Tuning a minibinder against a Secundilactobacillus acetyl-CoA carboxylase

A phenylalanine on one of the target's strands stood out at this site, with three binder side chains gathered around its ring. The target was acetyl-CoA carboxylase from Secundilactobacillus, possibly just one domain of it, and the binder was a 73-residue miniprotein. Nothing was measured in a lab: every structure and every outcome was a computed prediction.

Target sequence: MLAETKALKTQYDHYFLREYRFRYWLLVVDNHFFDRYYFFLEKQKQGTQLLHSHELLALEHDPEKYQRVLAELKQFSKLRIQYRNTHQLVHPTKDIKNDRVHGHG

Starting binder: DSEMLRVELPIDRVDPKGGRQLVTYDLFIYKKTGEVQYTKEIENLDKGTSSRTTKLIQYSQLPDFLKEAVKQV

A model of the two together, with the target as the first chain:
Amino acid sequence: MLAETKALKTQYDHYFLREYRFRYWLLVVDNHFFDRYYFFLEKQKQGTQLLHSHELLALEHDPEKYQRVLAELKQFSKLRIQYRNTHQLVHPTKDIKNDRVHGHG
Amino acid sequence: DSEMLRVELPIDRVDPKGGRQLVTYDLFIYKKTGEVQYTKEIENLDKGTSSRTTKLIQYSQLPDFLKEAVKQV
Repeated sequence: MLAETKALKTQYDHYFLREYRFRYWLLVVDNHFFDRYYFFLEKQKQGTQLLHSHELLALEHDPEKYQRVLAELKQFSKLRIQYRNTHQLVHPTKDIKNDRVHGHG
Repeated sequence: DSEMLRVELPIDRVDPKGGRQLVTYDLFIYKKTGEVQYTKEIENLDKGTSSRTTKLIQYSQLPDFLKEAVKQV
């Protein structure tokens, strides 16, 4: 297990407390603005709108290490993993228009 | 010690002309600089359409209701 995955697991075990009437899932974000892969534990108490996110790992942009961390994460967690790409994050000056989704908007 | 604070706040509302909407504020806050990746997504639940605007702002530029949501995390 990579040192980065061990750090992720430490945070995971700290925050994943399986509290009554909370829903849990993982969020993995490929964030090109901050040049990191971020791993979050998402949790939401049933009947509320606000999601609580806890950063588990901020990983340097290294695709090989990312794939290995992701594979090792799946060995100890059965939570659903949601993936986001942040290419829609734009530099203030230029890229906002290129991030628009087709159709409406 | 985390470097990024993420906040997602969905709000149901009724727009006088557009009907039922789900407005989602999705914030990535870089603690070191106070930079905020601010995303506002508006989904029209009656028409099945959506739009999204993303911009980089400073934390001080957040509306008060979003600053309150950030304090709850």

That phenylalanine was target F40, contacted by binder M4, R6 and F28. The binder's first strand ran along target Q49 to E55, while its other strands reached toward target N31, F33, F34 and R84. Each mutant was compared with the parent, meaning the best design up to that point.

Mutant 1 tested L to I at position 56, and it was predicted to bind as tightly as the parent. Both residues, on the binder's fourth strand, packed against target F33. That loop ring apparently accepted either branching pattern. The parent kept L56.

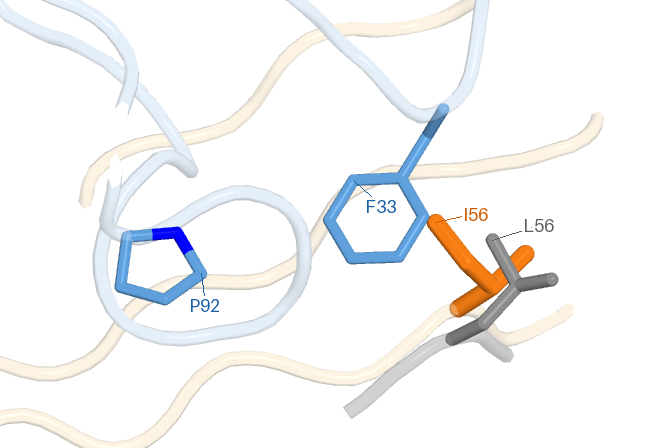
L to I at position 56 near target F33 and P92, with the old side chain gray, the new one orange and target residues blue. Dashes in these pictures mark polar contacts in a single prediction; the text follows the consensus of the predictions, so the two can differ.

Mutant 2 carried M to Q at position 4. The predicted call was reduced binding. Binder M4, on the first strand, had nestled against target F34, Y38 and F40 and hydrogen-bonded to E55 through the backbone. The mutant could not be placed reliably. Glutamine is about as long as methionine, but its polar amide probably suited this aromatic pocket poorly, and M4 stayed.

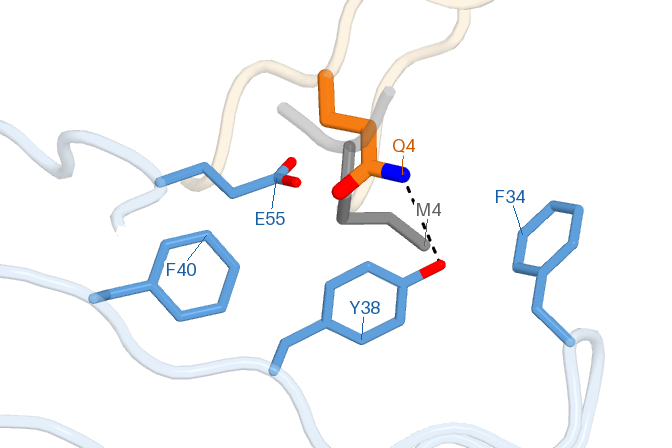
M to Q at position 4, with target F34, Y38, F40 and E55.

In mutant 3, relative to the parent, D to Y at position 12 kept predicted affinity at baseline. Binder D12, on the first strand, had hydrogen-bonded to target Q49. The tyrosine version had no dependable docking position, so contacts could not explain the tie. It was not kept.

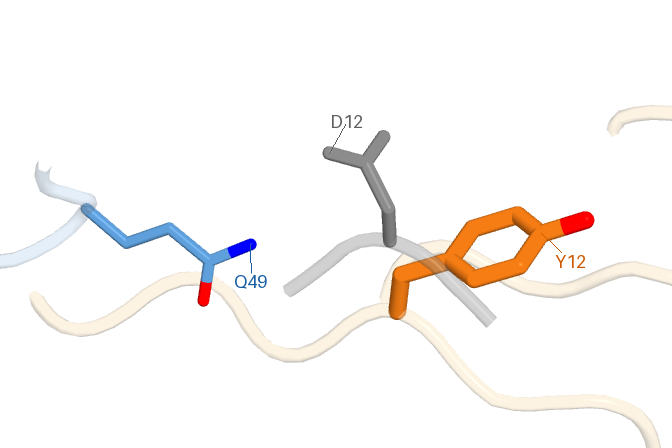
D to Y at position 12 beside target Q49.

For mutant 4, P to N at position 10 was predicted to be strongly affinity-enhancing. Binder P10 had only rested against target Q49, whereas N10 formed a backbone-to-backbone hydrogen bond with it. Proline lacks a backbone NH, so replacing it probably let the first strand pair further along the target. Binder R6 also gained packing against target E42, and binder L9 against Q49. This became the parent.

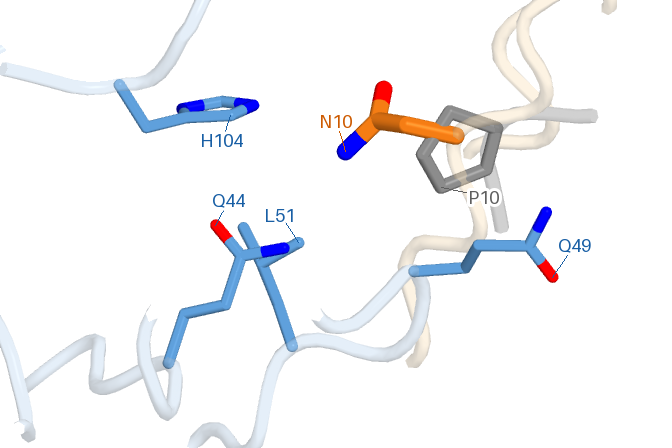
P to N at position 10, with target Q44, Q49, L51 and H104.

Mutant 5 combined Q to F at position 37, E to K at 41, L to V at 45 and R to Q at 52, and was modelled as a looser binder than the parent. On the third strand, Q37 had hydrogen-bonded to target N31 and touched F33. F37 lay against target F33, F34 and L89 but lacked that bond, and K41 lost E41's salt bridge to target R100. Positions 45 and 52 made little contact either way. The binder shifted, separating its E35 from target F34 and its V73 from L50. The lost polar pairs may have outweighed the new packing, though no change was isolated. The set was dropped.

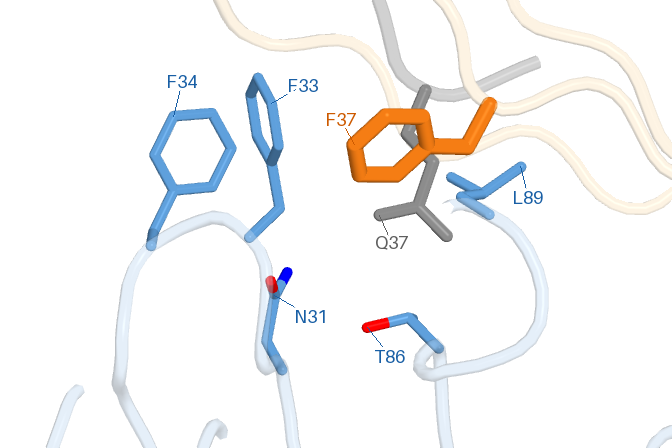
Q to F at position 37, with target N31, F33, F34, T86 and L89.

Mutant 6 had E to L at position 8, E to Q at 35, R to K at 52 and L to F at 56. The prediction was weaker binding. Binder L8 retained the backbone bond and packing with target L51 but lost the salt bridge that E8 made to R84 in this parent. Q35 only grazed target F34, F56 met F33 instead of F34, and position 52 stayed marginal. The binder moved, and its R6 and Q37 lost packing on target E42 and F33, respectively. The missing bridge was one plausible cause among several, and the parent stood.

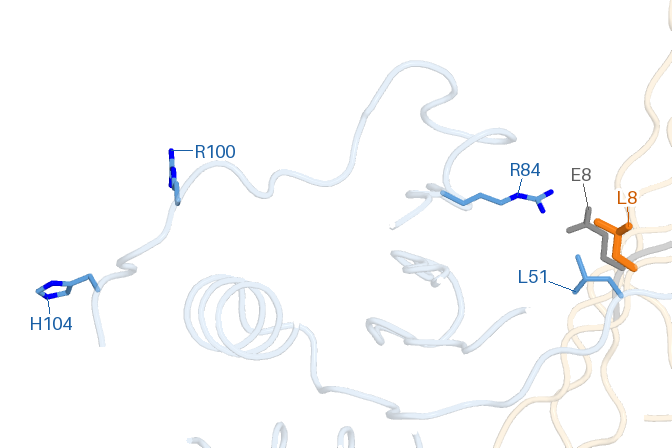
E to L at position 8, with target L51, R84, R100 and H104.

In mutant 7, E to L at position 8, N to Y at 10, L to Y at 22 and Y to I at 30 lowered predicted affinity far below the parent's. No trustworthy complex emerged. In the parent, E8 and N10 paired with the target backbone at L51 and Q49, Y30 leaned on target F34, and L22 just brushed H102. Losing both an acid and an aromatic contact may have hurt, but the causes could not be separated. None was kept.

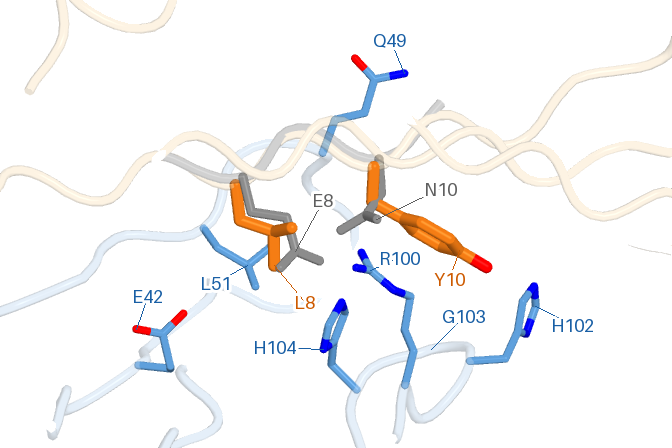
E to L at position 8 and N to Y at 10, overlaid on the earlier design's pose near target E42, Q49, L51 and R100.

For mutant 8, R to M at position 6, L to R at 9, L to F at 22 and Q to K at 37 were together predicted to be strongly affinity-reducing. Binder R6 had packed against target L27, F40, E42 and S53, with a salt bridge to E42 that methionine cannot make. L9's contacts with target Q49 and L50 and Q37's bond to N31 were also at stake. The mutant's placement was too uncertain to assign blame, and it was discarded.

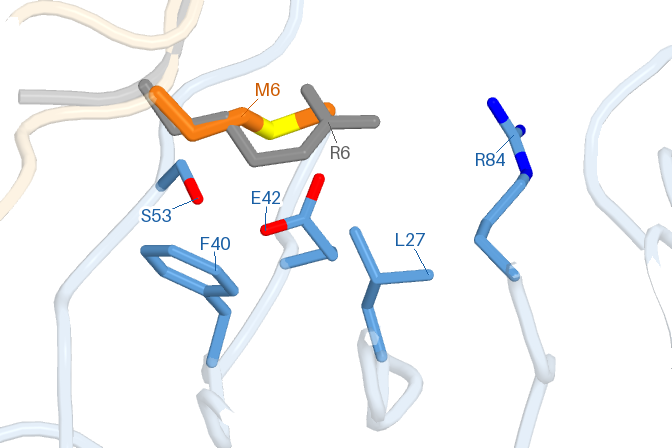
R to M at position 6, overlaid on the earlier design's pose near target L27, F40, E42, S53 and R84.

Mutant 9 tested R to I at position 6, E to R at 8, E to S at 35 and E to L at 41, and was expected to bind far more loosely than the parent. The changes removed the binder's partners for salt bridges to target E42, R84 and R100, and shortened a side chain resting on F34. R8 might also have repelled target R84, though no convincing arrangement was found to show it. The parent remained.

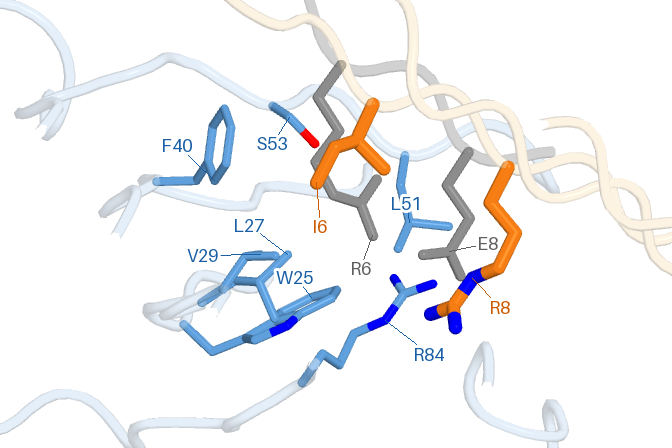
E to R at position 8 and R to I at 6, with target L27, F40, L51, S53 and R84.

Mutant 10 brought E to V at position 3, R to H at 6, E to K at 41 and L to Y at 56. The predicted call was greatly reduced binding, with no reliable docking. Binder E3, in the opening loop, had formed a salt bridge with target R36 and contacted Y38, E55 and A58. Valine cannot form that bridge, and the shorter, mostly neutral histidine was probably a poor substitute for R6. With E41's bridge to target R100 and L56's contact with F34 also in play, no single cause stood out. These changes were dropped.

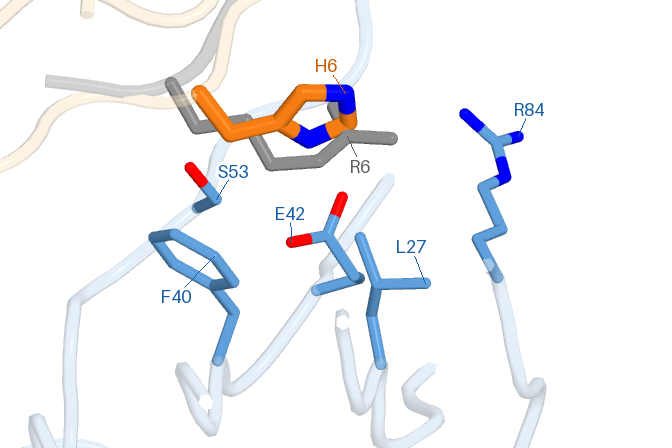
R to H at position 6, with target L27, F40, E42, S53 and R84.

In mutant 11, Q to M at position 72 left predicted affinity at the parent's level. Both side chains reached from the binder's helix to target L50, so extra hydrophobicity seemed to add little there. Q72 stayed.

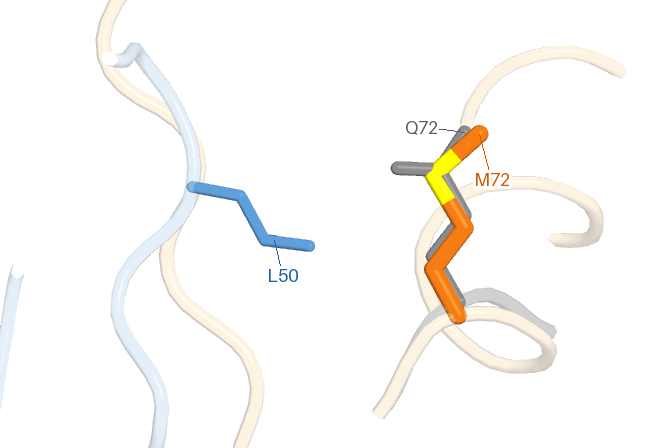
Q to M at position 72 beside target L50.

For mutant 12, T to I at position 54 was predicted to be affinity-neutral. This fourth-strand position traded contact with target F33 for L89 and I96. Binder L56 picked up F33, while binder R6 lost its packing against target E42. The gains and losses may have cancelled, and the parent was unchanged.

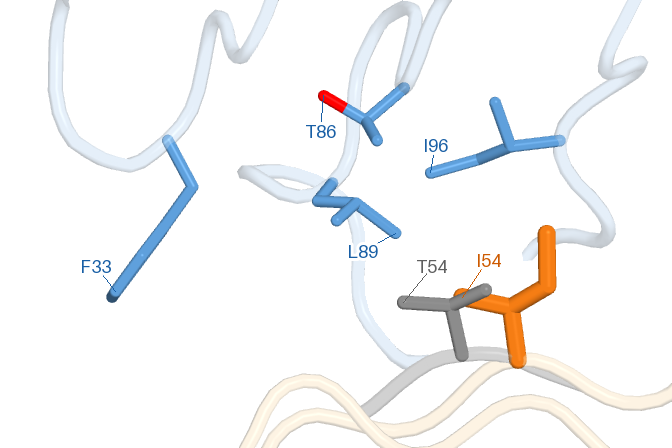
T to I at position 54, with target F33, T86, L89 and I96.

Mutant 13 tested L to I at position 9, and it was modelled as a looser binder than the parent. Binder L9 had packed against target Q49 and L50, but isoleucine hardly reached either, and binder R6 lost packing on target E42. Branching closer to the backbone probably fitted this stretch of strand less well. L9 was retained.

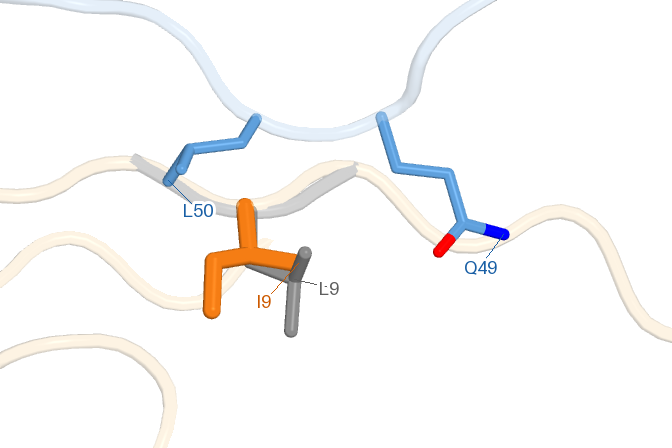
L to I at position 9, with target Q49 and L50.

Mutant 14 joined V to E at position 14, T to I at 24, T to I at 54 and A to L at 69. The prediction was enhanced binding. On the binder's helix, L69 packed against target L50, which alanine had scarcely reached, although binder L9 and V73 lost their contacts with it. I54 left target F33 and only skimmed Q88, while binder L56 gained F33. Position 14 had no steady contact, and 24 merely grazed target R100, before and after. L69 was a plausible contributor, especially as I54 alone had been neutral, but it was not isolated. All four went into the new parent.

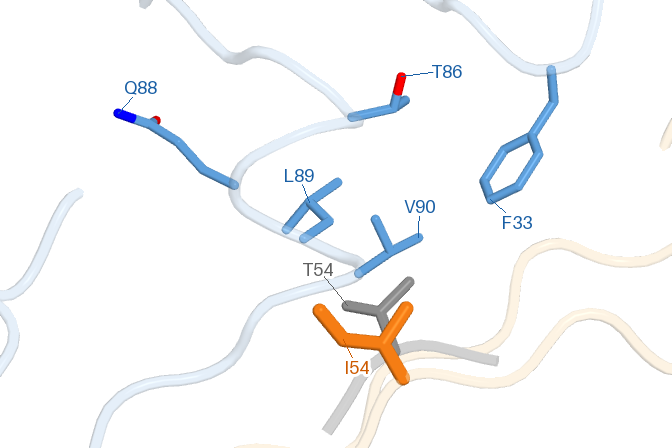
T to I at position 54, with target F33, T86, Q88, L89 and V90.

In mutant 15, F to M at position 28 raised predicted affinity above the parent's. On the binder's second strand, F28 had packed against target V29 and F40. M28 kept both and added Y38, suggesting that a flexible chain followed this surface better than a rigid ring. This became the parent.

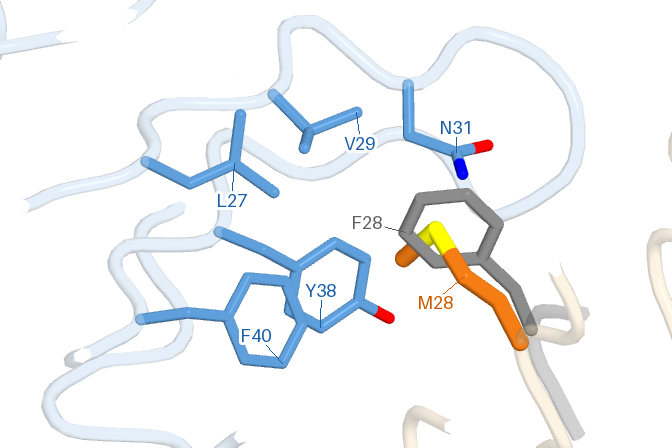
F to M at position 28, with target L27, V29, N31, Y38 and F40.

For mutant 16, S to P at position 2 was predicted to be strongly affinity-reducing. Binder S2 had rested on target E55, but proline made only glancing contact and the binder shifted. Its rigid backbone may have disturbed the loop leading into E3 and M4, which both hydrogen-bonded to E55. S2 stayed.

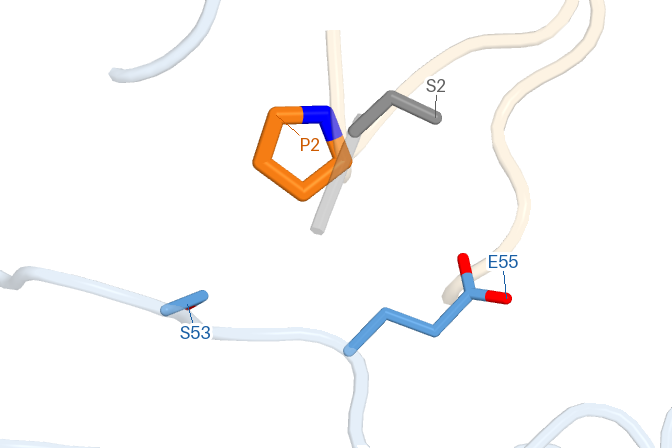
S to P at position 2 near target S53 and E55, with the old binder overlaid on the new pose.

Mutant 17 tested D to S at position 12, and it was expected to bind as tightly as the parent. By then binder D12 only brushed target Q49, and serine made no lasting contact. As with the earlier tyrosine, this position seemed to matter little. D12 was kept.

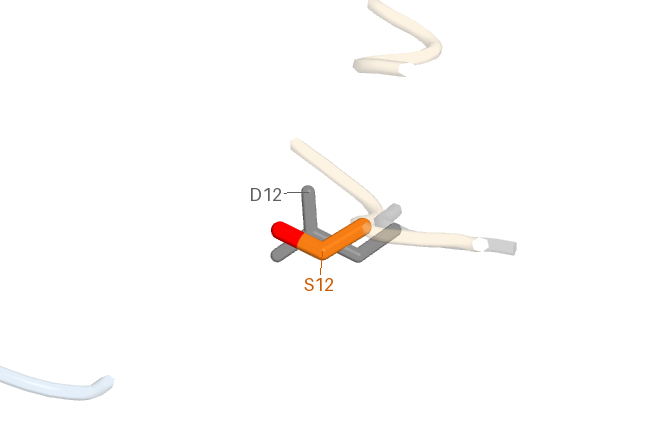
D to S at position 12, with no target residue near enough to be drawn.

Mutant 18 carried M to F at position 4, E to D at 35, R to E at 52 and I to F at 54. The predicted call was much weaker binding, and the binder could not be positioned with confidence. A rigid ring may have crowded the pocket of target F34, Y38 and F40 that M4 had filled. However, the parent's I54 now packed against target F33 and L89, its E35 against F34, and its R52 lay at the fringe of D95 and I96, so the cause remained open. The set was discarded.

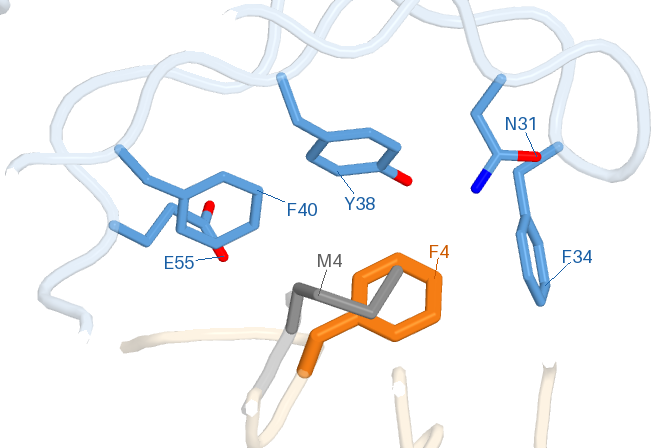
M to F at position 4, with target N31, F34, Y38, F40 and E55.

In mutant 19, E to D at position 8 lowered predicted affinity relative to the parent. Binder D8 kept the backbone bond and packing with target L51 but lost the salt bridge to R84. Binder R6 also lost its hydrogen bond to target S53, while binder R52 gained contact with target N98. The charge was unchanged, so reach probably mattered, consistent with the weaker predictions for the sets containing L8 or R8. E8 stayed.

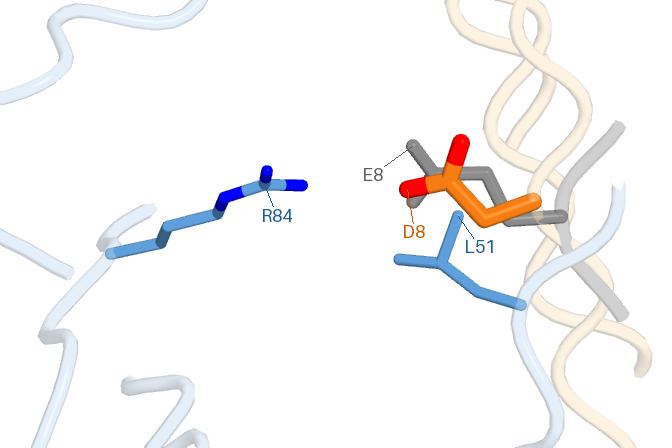
E to D at position 8, with target L51 and R84.

The best design overall was mutant 15, which carried N10, E14, I24, M28, I54 and L69. It was predicted to bind far better than the starting design, with a confidently modelled interface.

Final binder: DSEMLRVELNIDREDPKGGRQLVIYDLMIYKKTGEVQYTKEIENLDKGTSSRTIKLIQYSQLPDFLKELVKQV

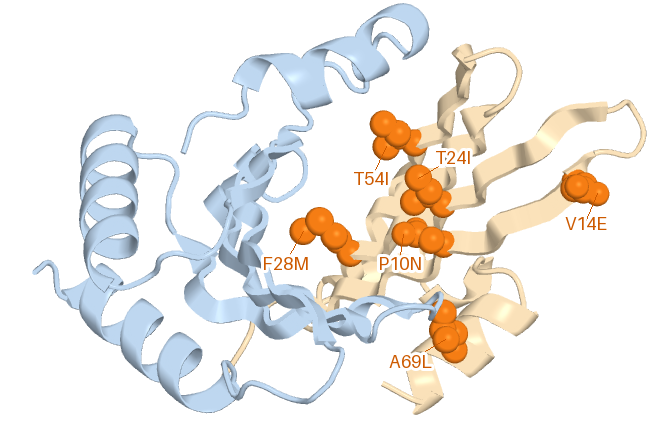
The whole final complex, with the target pale blue, the binder pale orange and side chains that differ from the start as orange spheres.

The predictions favored a binder whose first strand paired with the target backbone at Q49 and L51 and hydrogen-bonded to E55. They preferred asparagine to proline at binder position 10, serine to proline at 2, and leucine to isoleucine at 9. Around target V29, F34, Y38 and F40, they favored flexible hydrophobic side chains, with methionine beating glutamine at binder position 4 and phenylalanine at 28.

The favored design also matched the target's charges: binder E3 with target R36, R6 with E42, and both E8 and D26 with R84. Shortening E8 was unfavorable by itself, whereas E3 and R6 were replaced only within larger sets and D26 went untested. At the edges, binder Q37 hydrogen-bonded to target N31, Y30 and E35 met F34, I54 and L56 covered F33, and L69 reached L50. Positions 12 and 72 looked tolerant. The things to avoid, by these predictions, were proline at 2 or 10, a polar amide at 4, and changes that gave up the central salt bridges.